# Side-chain changes in a minibinder for a SUKH superfamily protein

The target is a SUKH superfamily protein.

Target sequence: MSLDRLRAMMPSSAHRGEPIDWAAAELAHGPFPSDYREFVDTYGAGSIDGLLGIGHPLVISEPGVVPIDVAEETDDARLHFARVRTGLPDEVADASALRGWGDTAGADTLAWIAVDPDPDRWPVVVWSRSKGEWLVQGSGMADFLVGLLAGELAQCPLSDLSLWGRPEQEYIPWWEER

Starting binder sequence: MITEEEFLELYLEYFLKQLYEMIEVFRKNGFSEEESRENIKILLRRFYRFFKFFRRLFRRYLRRASQ

Predicted structure:
């Protein structure tokens, strides 16, 4: 799916960031879903109202910004997997199947189940801080964000309802947070 | 209109709620002391990052409210 519905709900910043070196990102982390690549190329890494952070595909050198890189998000997801597997399907055989892409102010971790060789088939999975379990979603990142902001998911998977069903949000790229 | 100190108190209450919920998760899942510490570190890193953002938003709010 394209980002068209997401753009209608949440406009991108008028100021573009520097182009992403996707070759370097893929060398470091492997492939990424095409919706994540388009999202980062359009919006940049940043946050939805400072409540949900989208990780940068490479290390951000500016300390103290809200979003962090996907390596740190992945480390956090894998830390949670090491202790708790509740909610994960059996094909998640080890921590390498989890790749983090974001987090929330409520301390949830947002990841993909990266088992399928086609990254565009990777579903979102949420580590819920409040429930202490994984909540697999039926979609990729872009459709997940639309469903969250429109209140169209079966239930809110985040630890609080701050973004649930609130489609008129501000996206703040990391370069506007410093 | 609330003060910056009152905003901090509200934000700290939000943090305490998150911590209480996380402690219950530790108990239910039998986390070791080390596992609990590592999860609390994640909460603290995210609290610090997001607190700086919320404080900037609050200051923008105060400027608008004073007009």
């Amino acid at each position: 799916m394209s980002l068209d519905r997401l753009r209608a709900m949440m406009p991108s910043s008028a100021h573009r960031g520097e182009p992403i070196d996707w070759a370097a990102a893929e060398l470091a982390h492997g492939p990424f879903p095409s919706d994540y690549r388009e999202f980062v190329d359009t919006y940049g890494a940043g946050s939805i109202d400072g409540l949900l952070g989208i990780g940068h595909p490479l290390v951000i050198s500016e300390p103290g910004v809200v979003p962090i890189d996907v390596a740190e998000e992945t480390d956090d997801a894998r830390l949670h997997f090491a202790r708790v597997r509740t909610g994960l399907p059996d094909e998640v055989a080890d921590a390498s199947a989890l790749r983090g892409w974001g987090d929330t102010a409520g301390a949830d971790t947002l990841a993909w189940i990266a088992v399928d060789p086609d990254p565009d088939r990777w579903p979102v999975v949420v580590w819920s801080r409040s429930k202490g379990e994984w909540l697999v979603q039926g979609s990729g990142m872009a459709d997940f964000l639309v469903g969250l902001l429109a209140g169209e998911l079966a239930q809110c998977p985040l630890s609080d309802l701050s973004l649930w069903g609130r489609p008129e949000q501000e996206y703040i790229p990391w370069w506007e947070e410093r | 209109m609330i003060t910056e100190e009152e905003f901090l108190e509200l934000y700290l209450e939000y943090f305490l709620k998150q911590l209480y919920e996380m402690i219950e998760v530790f108990r239910k899942n039998g986390f070791s002391e080390e596992e609990s510490r590592e999860n609390i570190k994640i909460l603290l890193r995210r609290f610090y990052r997001f607190f700086k953002f919320f404080r900037r938003l609050f200051r923008r709010y105060l400027r608008r409210a004073s007009q």

Every structure and binding outcome described here is a computational prediction, with no measurement behind it.

## F54A

F54, in the binder's second helix, rests against L51 in a target loop. For the F54A variant, binding to the target probably persists about unchanged. Alanine finds no steady partner, while binder F50 gains contacts with target L52 and G53, and binder K52 hydrogen-bonds to the backbone of target G64. The ring seems dispensable, but the starting design remains the current lead.

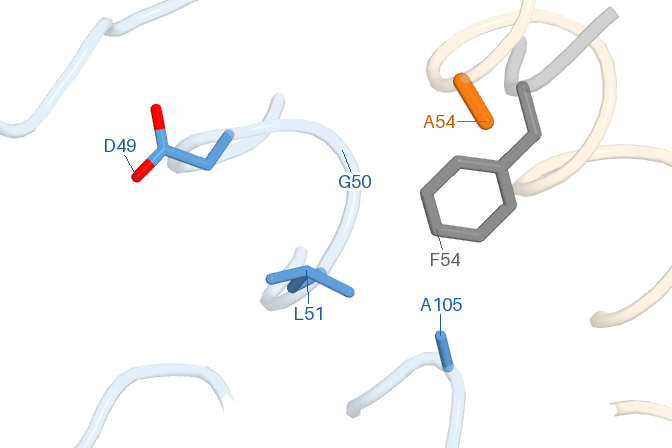
F54A near target D49, G50, L51 and A105, with the old side chain in gray, the new one in orange and target residues in blue. Throughout, dashed lines are the polar contacts of just the one model drawn; only those that persist from model to model count as bonds in the text.

## I42Q/R45K/R49Q

In helix 2, I42 touches target D76 and L79, and R45 forms salt bridges with target E72 and D76. Binder R49 pairs with target D103, lies against I68 and hydrogen-bonds to the V66 backbone. It would seem that I42Q/R45K/R49Q leaves predicted affinity far lower. No reliable complex emerges, and the variant is dropped. Lost charge pairing or nonpolar packing could be responsible, but the changes cannot be separated.

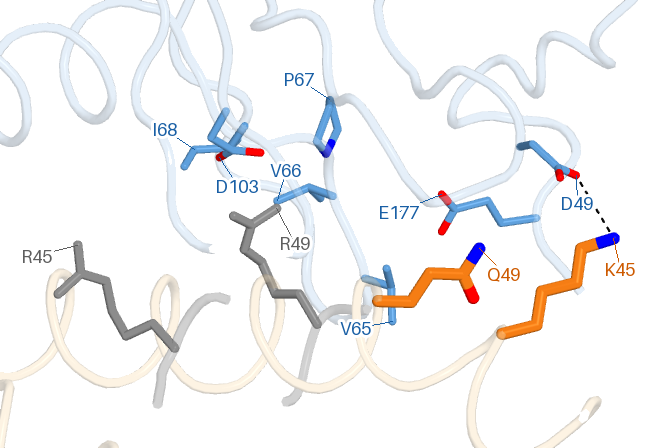
R49Q and R45K, with target V66, I68 and D103 among the surrounding residues.

## N29D/L43E/F53Y

Binder N29, in helix 1, touches target V84. In helix 2, L43 grazes target A107, and F53 lies across target D49, G50, V66 and I172. Against the current lead, N29D/L43E/F53Y is predicted to be much weaker, and it is discarded. Its placement on the target is uncertain. Adding two carboxylates opposite a largely acidic surface may be costly, though no single change can be blamed.

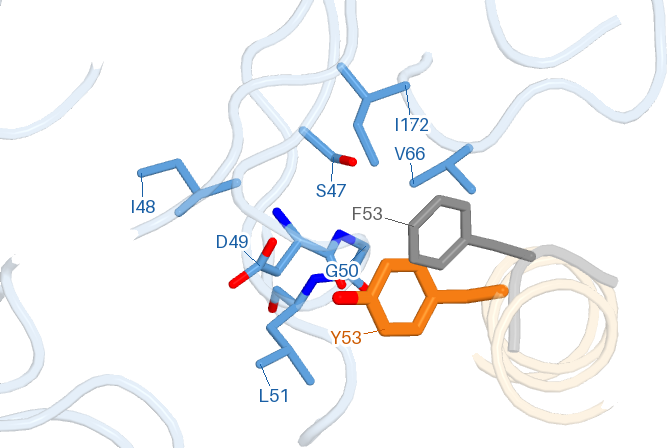
F53Y near target D49, G50, V66 and I172, with the variant superimposed on the earlier design's pose.

## F53M

Here the binder's F53 changes alone, giving up the ring that covers target D49, G50, V66 and I172. Introduce F53M and what you get is no real shift in computed binding. Methionine touches target G50 and E177, while binder F54 loses target L51 and binder F50 gains target L52. A flexible nonpolar chain apparently serves about as well as phenylalanine. The lead keeps F53.

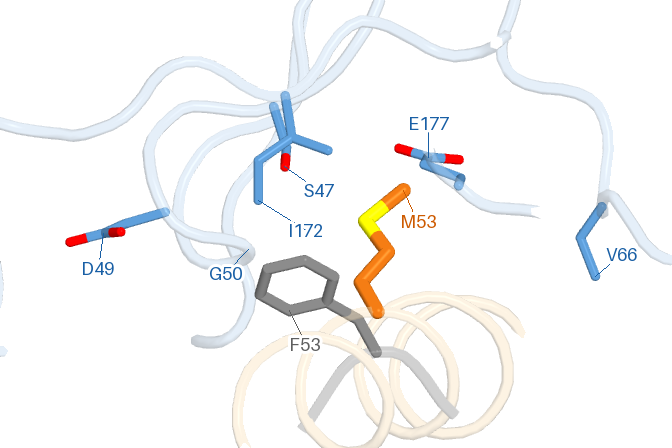
F53M beside target G50, V66, I172 and E177.

## F31Y

F31, in the loop between the binder's helices, leans on target R83 and V84. Due to F31Y, the modelled interaction is reinforced, and this variant becomes the current lead. Tyrosine stays against R83, but the hydroxyl shows no hydrogen bond to the target. Elsewhere, binder Q18 gains a hydrogen bond to target R129 and binder Y48 reaches target V66, while binder V25, N29 and R56 lose contacts. A more polar ring may suit the arginine's surroundings, although the contacts offer no clear explanation.

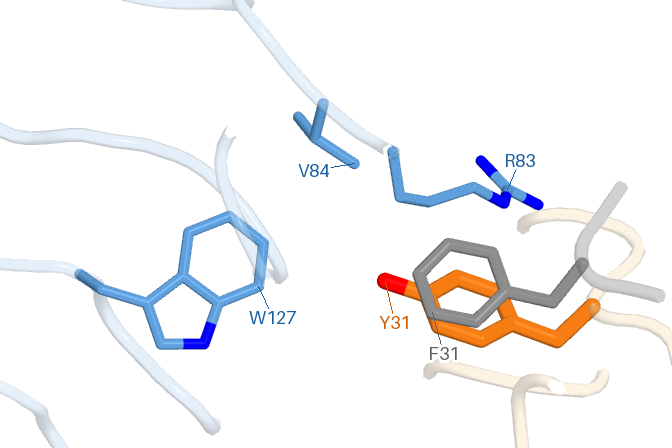
F31Y with target R83, V84 and W127.

## R49I

In the current lead, binder R49 bridges target E73 and D103 and lies along V66 and I68. For the R49I variant, binding to the target probably deteriorates sharply. No dependable pose is found, and arginine is retained. Isoleucine offers nonpolar surface but neither reach nor charge. With the earlier loss involving R49Q, this suggests that the site needs a long, positive side chain.

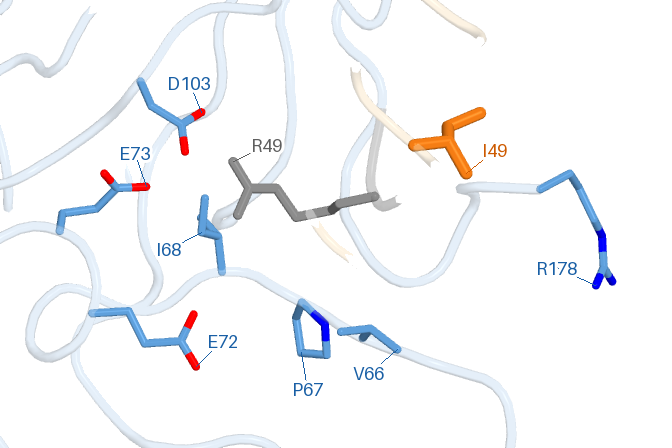
R49I near target V66, I68, E73 and D103.

## Y14F/Q18A/R46L

In helix 1, Y14 hydrogen-bonds to target D160 and the G106 backbone, and Q18 to target R129. Binder R46, in helix 2, forms salt bridges with target E73, D76 and D103, and hydrogen bonds with T109 and the backbone of A107 and D108. It would seem that Y14F/Q18A/R46L leaves affinity much lower in the model. The complex is poorly defined, and the lead stands. Each change removes hydrogen-bonding groups, so any or all may contribute.

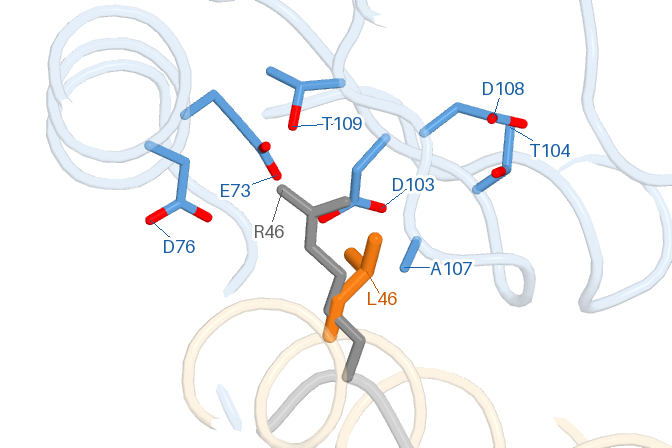
R46L among target E73, D76, D103 and T109, with the variant overlaid on the earlier design's pose.

## N39L

Binder N39, in helix 2, makes only glancing contact with target H80 in the current lead. Compared with that design, N39L is predicted to bind more strongly, and it takes over as lead, with Y31 retained. Leucine settles against D76, L79 and H80 on a target helix. It probably covers the nonpolar parts of these residues better than a small amide does. Binder Q18 also exchanges its hydrogen bond to target R129 for bonds to the backbone of A105 and A107.

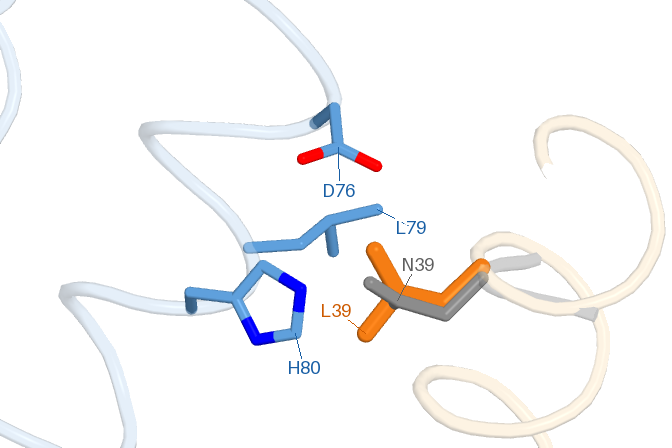
N39L against target D76, L79 and H80, with the old binder superimposed on the new pose.

## N29K

Binder N29, at the end of helix 1, sits against target V84. Introduce N29K and what you get is a steep decline in predicted binding, so asparagine stays. K29 touches target G132 and makes a backbone hydrogen bond with target R83. Further along the helix, Y14 and Q18 lose bonds to the backbone of target G106 and A105, respectively, though other bonds form. These mixed shifts do not account for so large a loss.

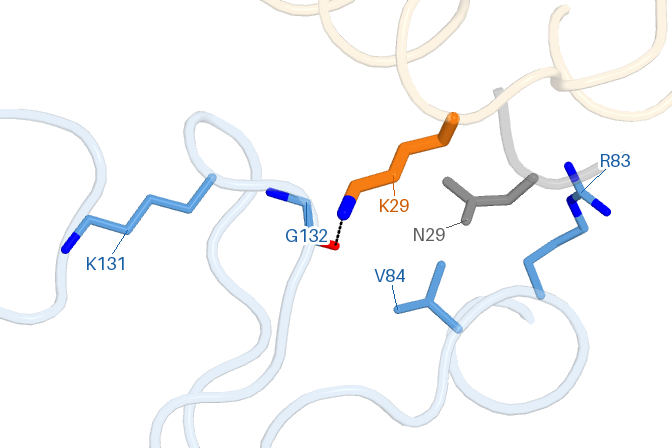
N29K beside target R83, V84, K131 and G132.

## E35D

E35, early in the binder's second helix, lies against target R83 and forms a salt bridge with it. Due to E35D, the computed interaction is severely undermined, and the change is rejected. Aspartate hardly reaches R83, and binder I42 and R45 lose their packing against target E72. The charge is the same but the chain is one methylene shorter, so reach appears to matter for this ion pair.

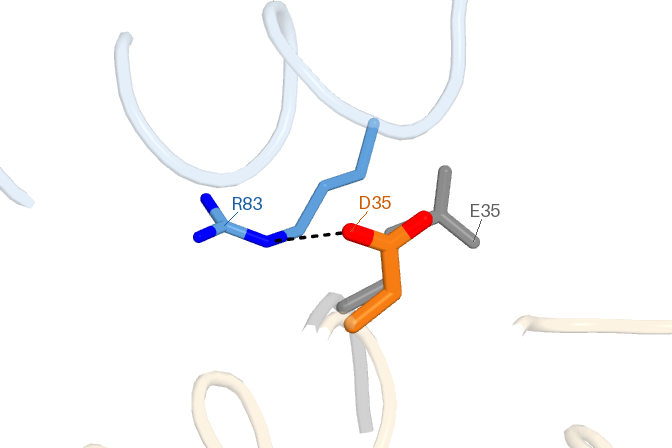
E35D and target R83, with the old binder overlaid on the new pose.

## R56K

Binder R56, further along helix 2, just brushes target E176. For the R56K variant, binding to the target probably stays much the same. Lysine hydrogen-bonds to the backbone of target E177, with no evident benefit. The two flexible cations seem interchangeable here, and the lead keeps R56.

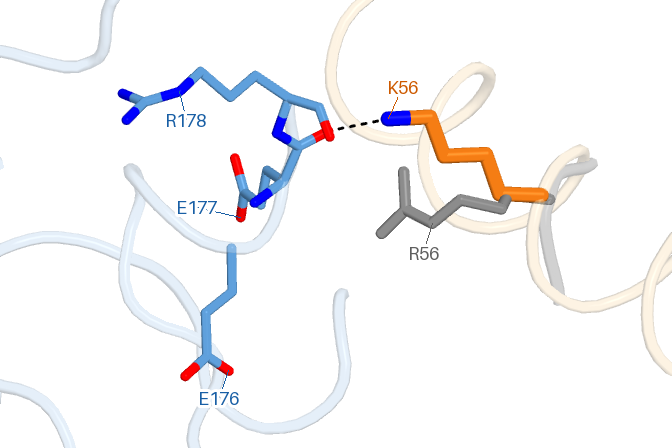
R56K near target E176, E177 and R178.

## R46M

Binder R46 pairs with target E73, D76 and D103 and hydrogen-bonds to T109. It would seem that R46M leaves predicted affinity far below that of the current lead, which is kept. The variant has no trustworthy pose. Methionine preserves much of the length but cannot satisfy three carboxylates, which points to arginine's charged, hydrogen-bonding tip as the essential feature.

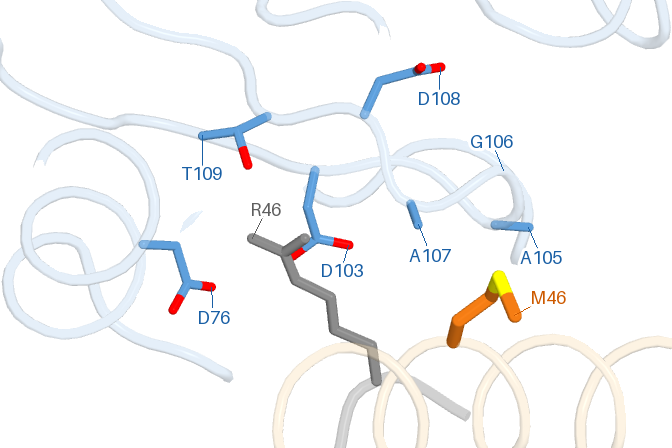
R46M with target D76, D103, A107, D108 and T109.

## E21D/E35R/F54M

Binder E21, in helix 1, forms a salt bridge with target R129, as binder E35 does with target R83. Binder F54 touches target G50 and L51. Set against the current lead, E21D/E35R/F54M is expected to be far weaker, and it is not adopted. No convincing complex forms. E35R puts a positive charge opposite R83, a plausible cause, but shortening E21 or replacing F54 may also contribute.

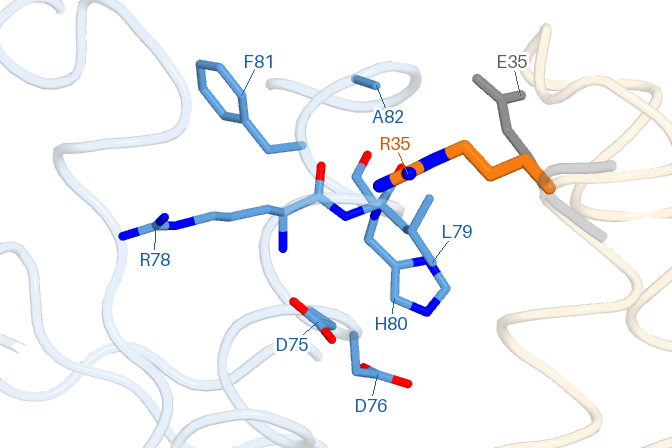
E35R near target D76, R78, L79 and H80, with the variant placed on the earlier design's pose.

## K17Y/F53Y/R56Y

Binder K17, in helix 1, lies close to the like-charged target R129. In helix 2, F53 touches target G50 and I172, and R56 skims target E176. Introduce K17Y/F53Y/R56Y and what you get is an improvement in predicted binding, and all three changes enter the current lead.

Y17 scarcely meets R129, but the charge repulsion is gone. Y53 spreads over target G46, S47, G50, I172 and E177, while Y56 covers target I172, E176 and E177. Binder K52 gains a salt bridge to E177. Broader aromatic packing and relief of repulsion may both help, and neither is isolated. F53Y is evidently tolerated here, which shifts suspicion for the earlier N29D/L43E/F53Y loss toward its acidic changes.

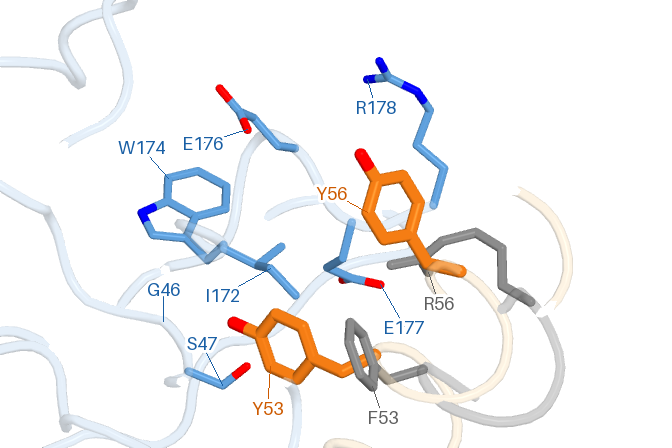
F53Y and R56Y with target G46, S47, I172, E176 and E177.

## V25H/F50H/Y53L

Binder V25, in helix 1, touches target W127. Binder F50 nestles among target G50 to G53 and D103 to A105, and binder Y53 covers the adjoining patch that includes target I172. Due to V25H/F50H/Y53L, the interaction is predicted to be greatly undermined. The binder cannot be placed with confidence, and the lead is unchanged. Two nonpolar side chains become polar and a ring is lost. The closely surrounded F50 is a likely sensitive point, though it is not changed alone.

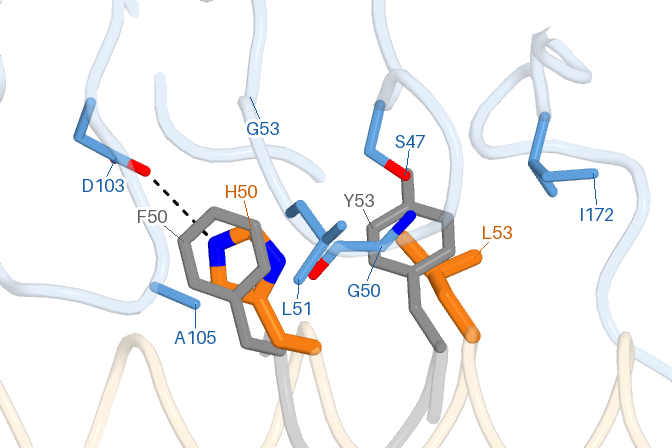
F50H and Y53L near target G50, L51, D103, A105 and I172.

## V25A/R46Y/R55A

Binder V25 rests on target W127, R46 engages target E73, D76 and D103, and binder R55, in helix 2, only grazes target R178. For the V25A/R46Y/R55A variant, binding to the target probably deteriorates greatly. It yields no credible pose and is set aside. Tyrosine can donate a hydrogen bond but supplies no positive charge. In light of R46M, that could suffice to explain the loss, although the alanines may add to it.

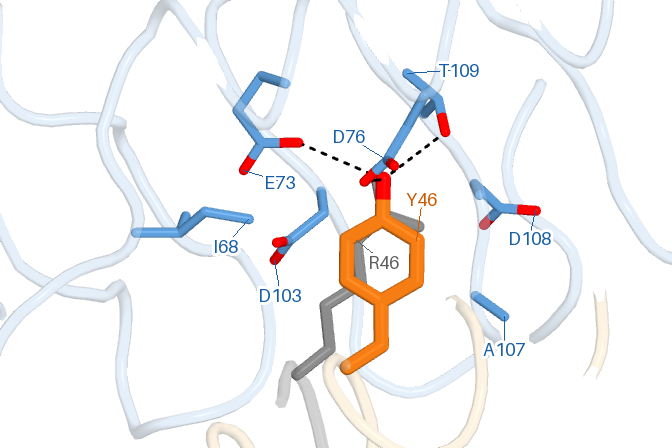
R46Y among target E73, D76, D103 and T109.

## Q18N/M22P/E35N

Binder Q18 touches target G106 and hydrogen-bonds to the A105 backbone. Binder M22, also in helix 1, lightly meets target A107 and R129, while binder E35 contacts target L79 and pairs with R83. It would seem that Q18N/M22P/E35N leaves modelled affinity much lower, so the lead holds. The pose is unresolved. Proline may disrupt the helix, N18 has less reach, and N35 cannot form a salt bridge, but their shares of the loss are unknown.

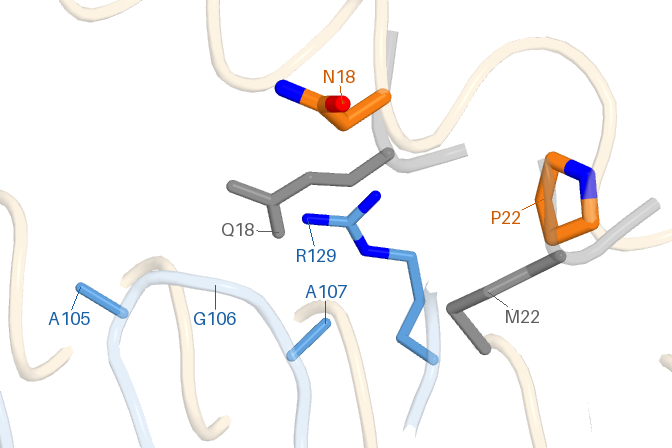
Q18N and M22P near target A105, G106, A107 and R129, with the variant superimposed on the earlier design's pose.

## The final design

The best design overall carries K17Y/F31Y/N39L/F53Y/R56Y. It has a confidently modelled interface and is predicted to bind far better than the starting design.

Final binder sequence: MITEEEFLELYLEYFLYQLYEMIEVFRKNGYSEEESRELIKILLRRFYRFFKYFRYLFRRYLRRASQ

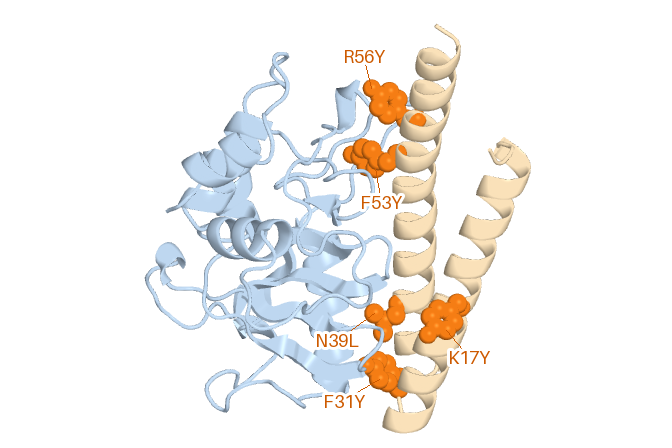
The whole final complex, with the target in pale blue, the binder in pale orange and side chains that differ from the start as orange spheres.

## What the target wants from a binder

The predictions favor arginine at binder positions 46 and 49, facing the target's acidic cluster of E73, D76 and D103. At binder position 35 they favor glutamate, long enough to pair with target R83. Nearby, leucine at 39 covers target L79 and H80, and tyrosine at 31 lies on target R83 and V84 and, in the final model, hydrogen-bonds to H80.

Binder F50 makes extensive contacts, and Y14, Q18 and E21 supply polar links to the target's A105 backbone, R129 and D160. Keeping them is prudent, though none is changed alone. Tyrosines at 17, 53 and 56 are favored as a set, with the latter two covering the region around target I172 and E177. Binder position 54 appears tolerant of a small side chain.

The predictions argue against removing the charge at binder positions 46 or 49, shortening E35, or placing lysine at 29. Charge reversal opposite target R83 and proline within helix 1 also look risky, on the weaker evidence of combined changes.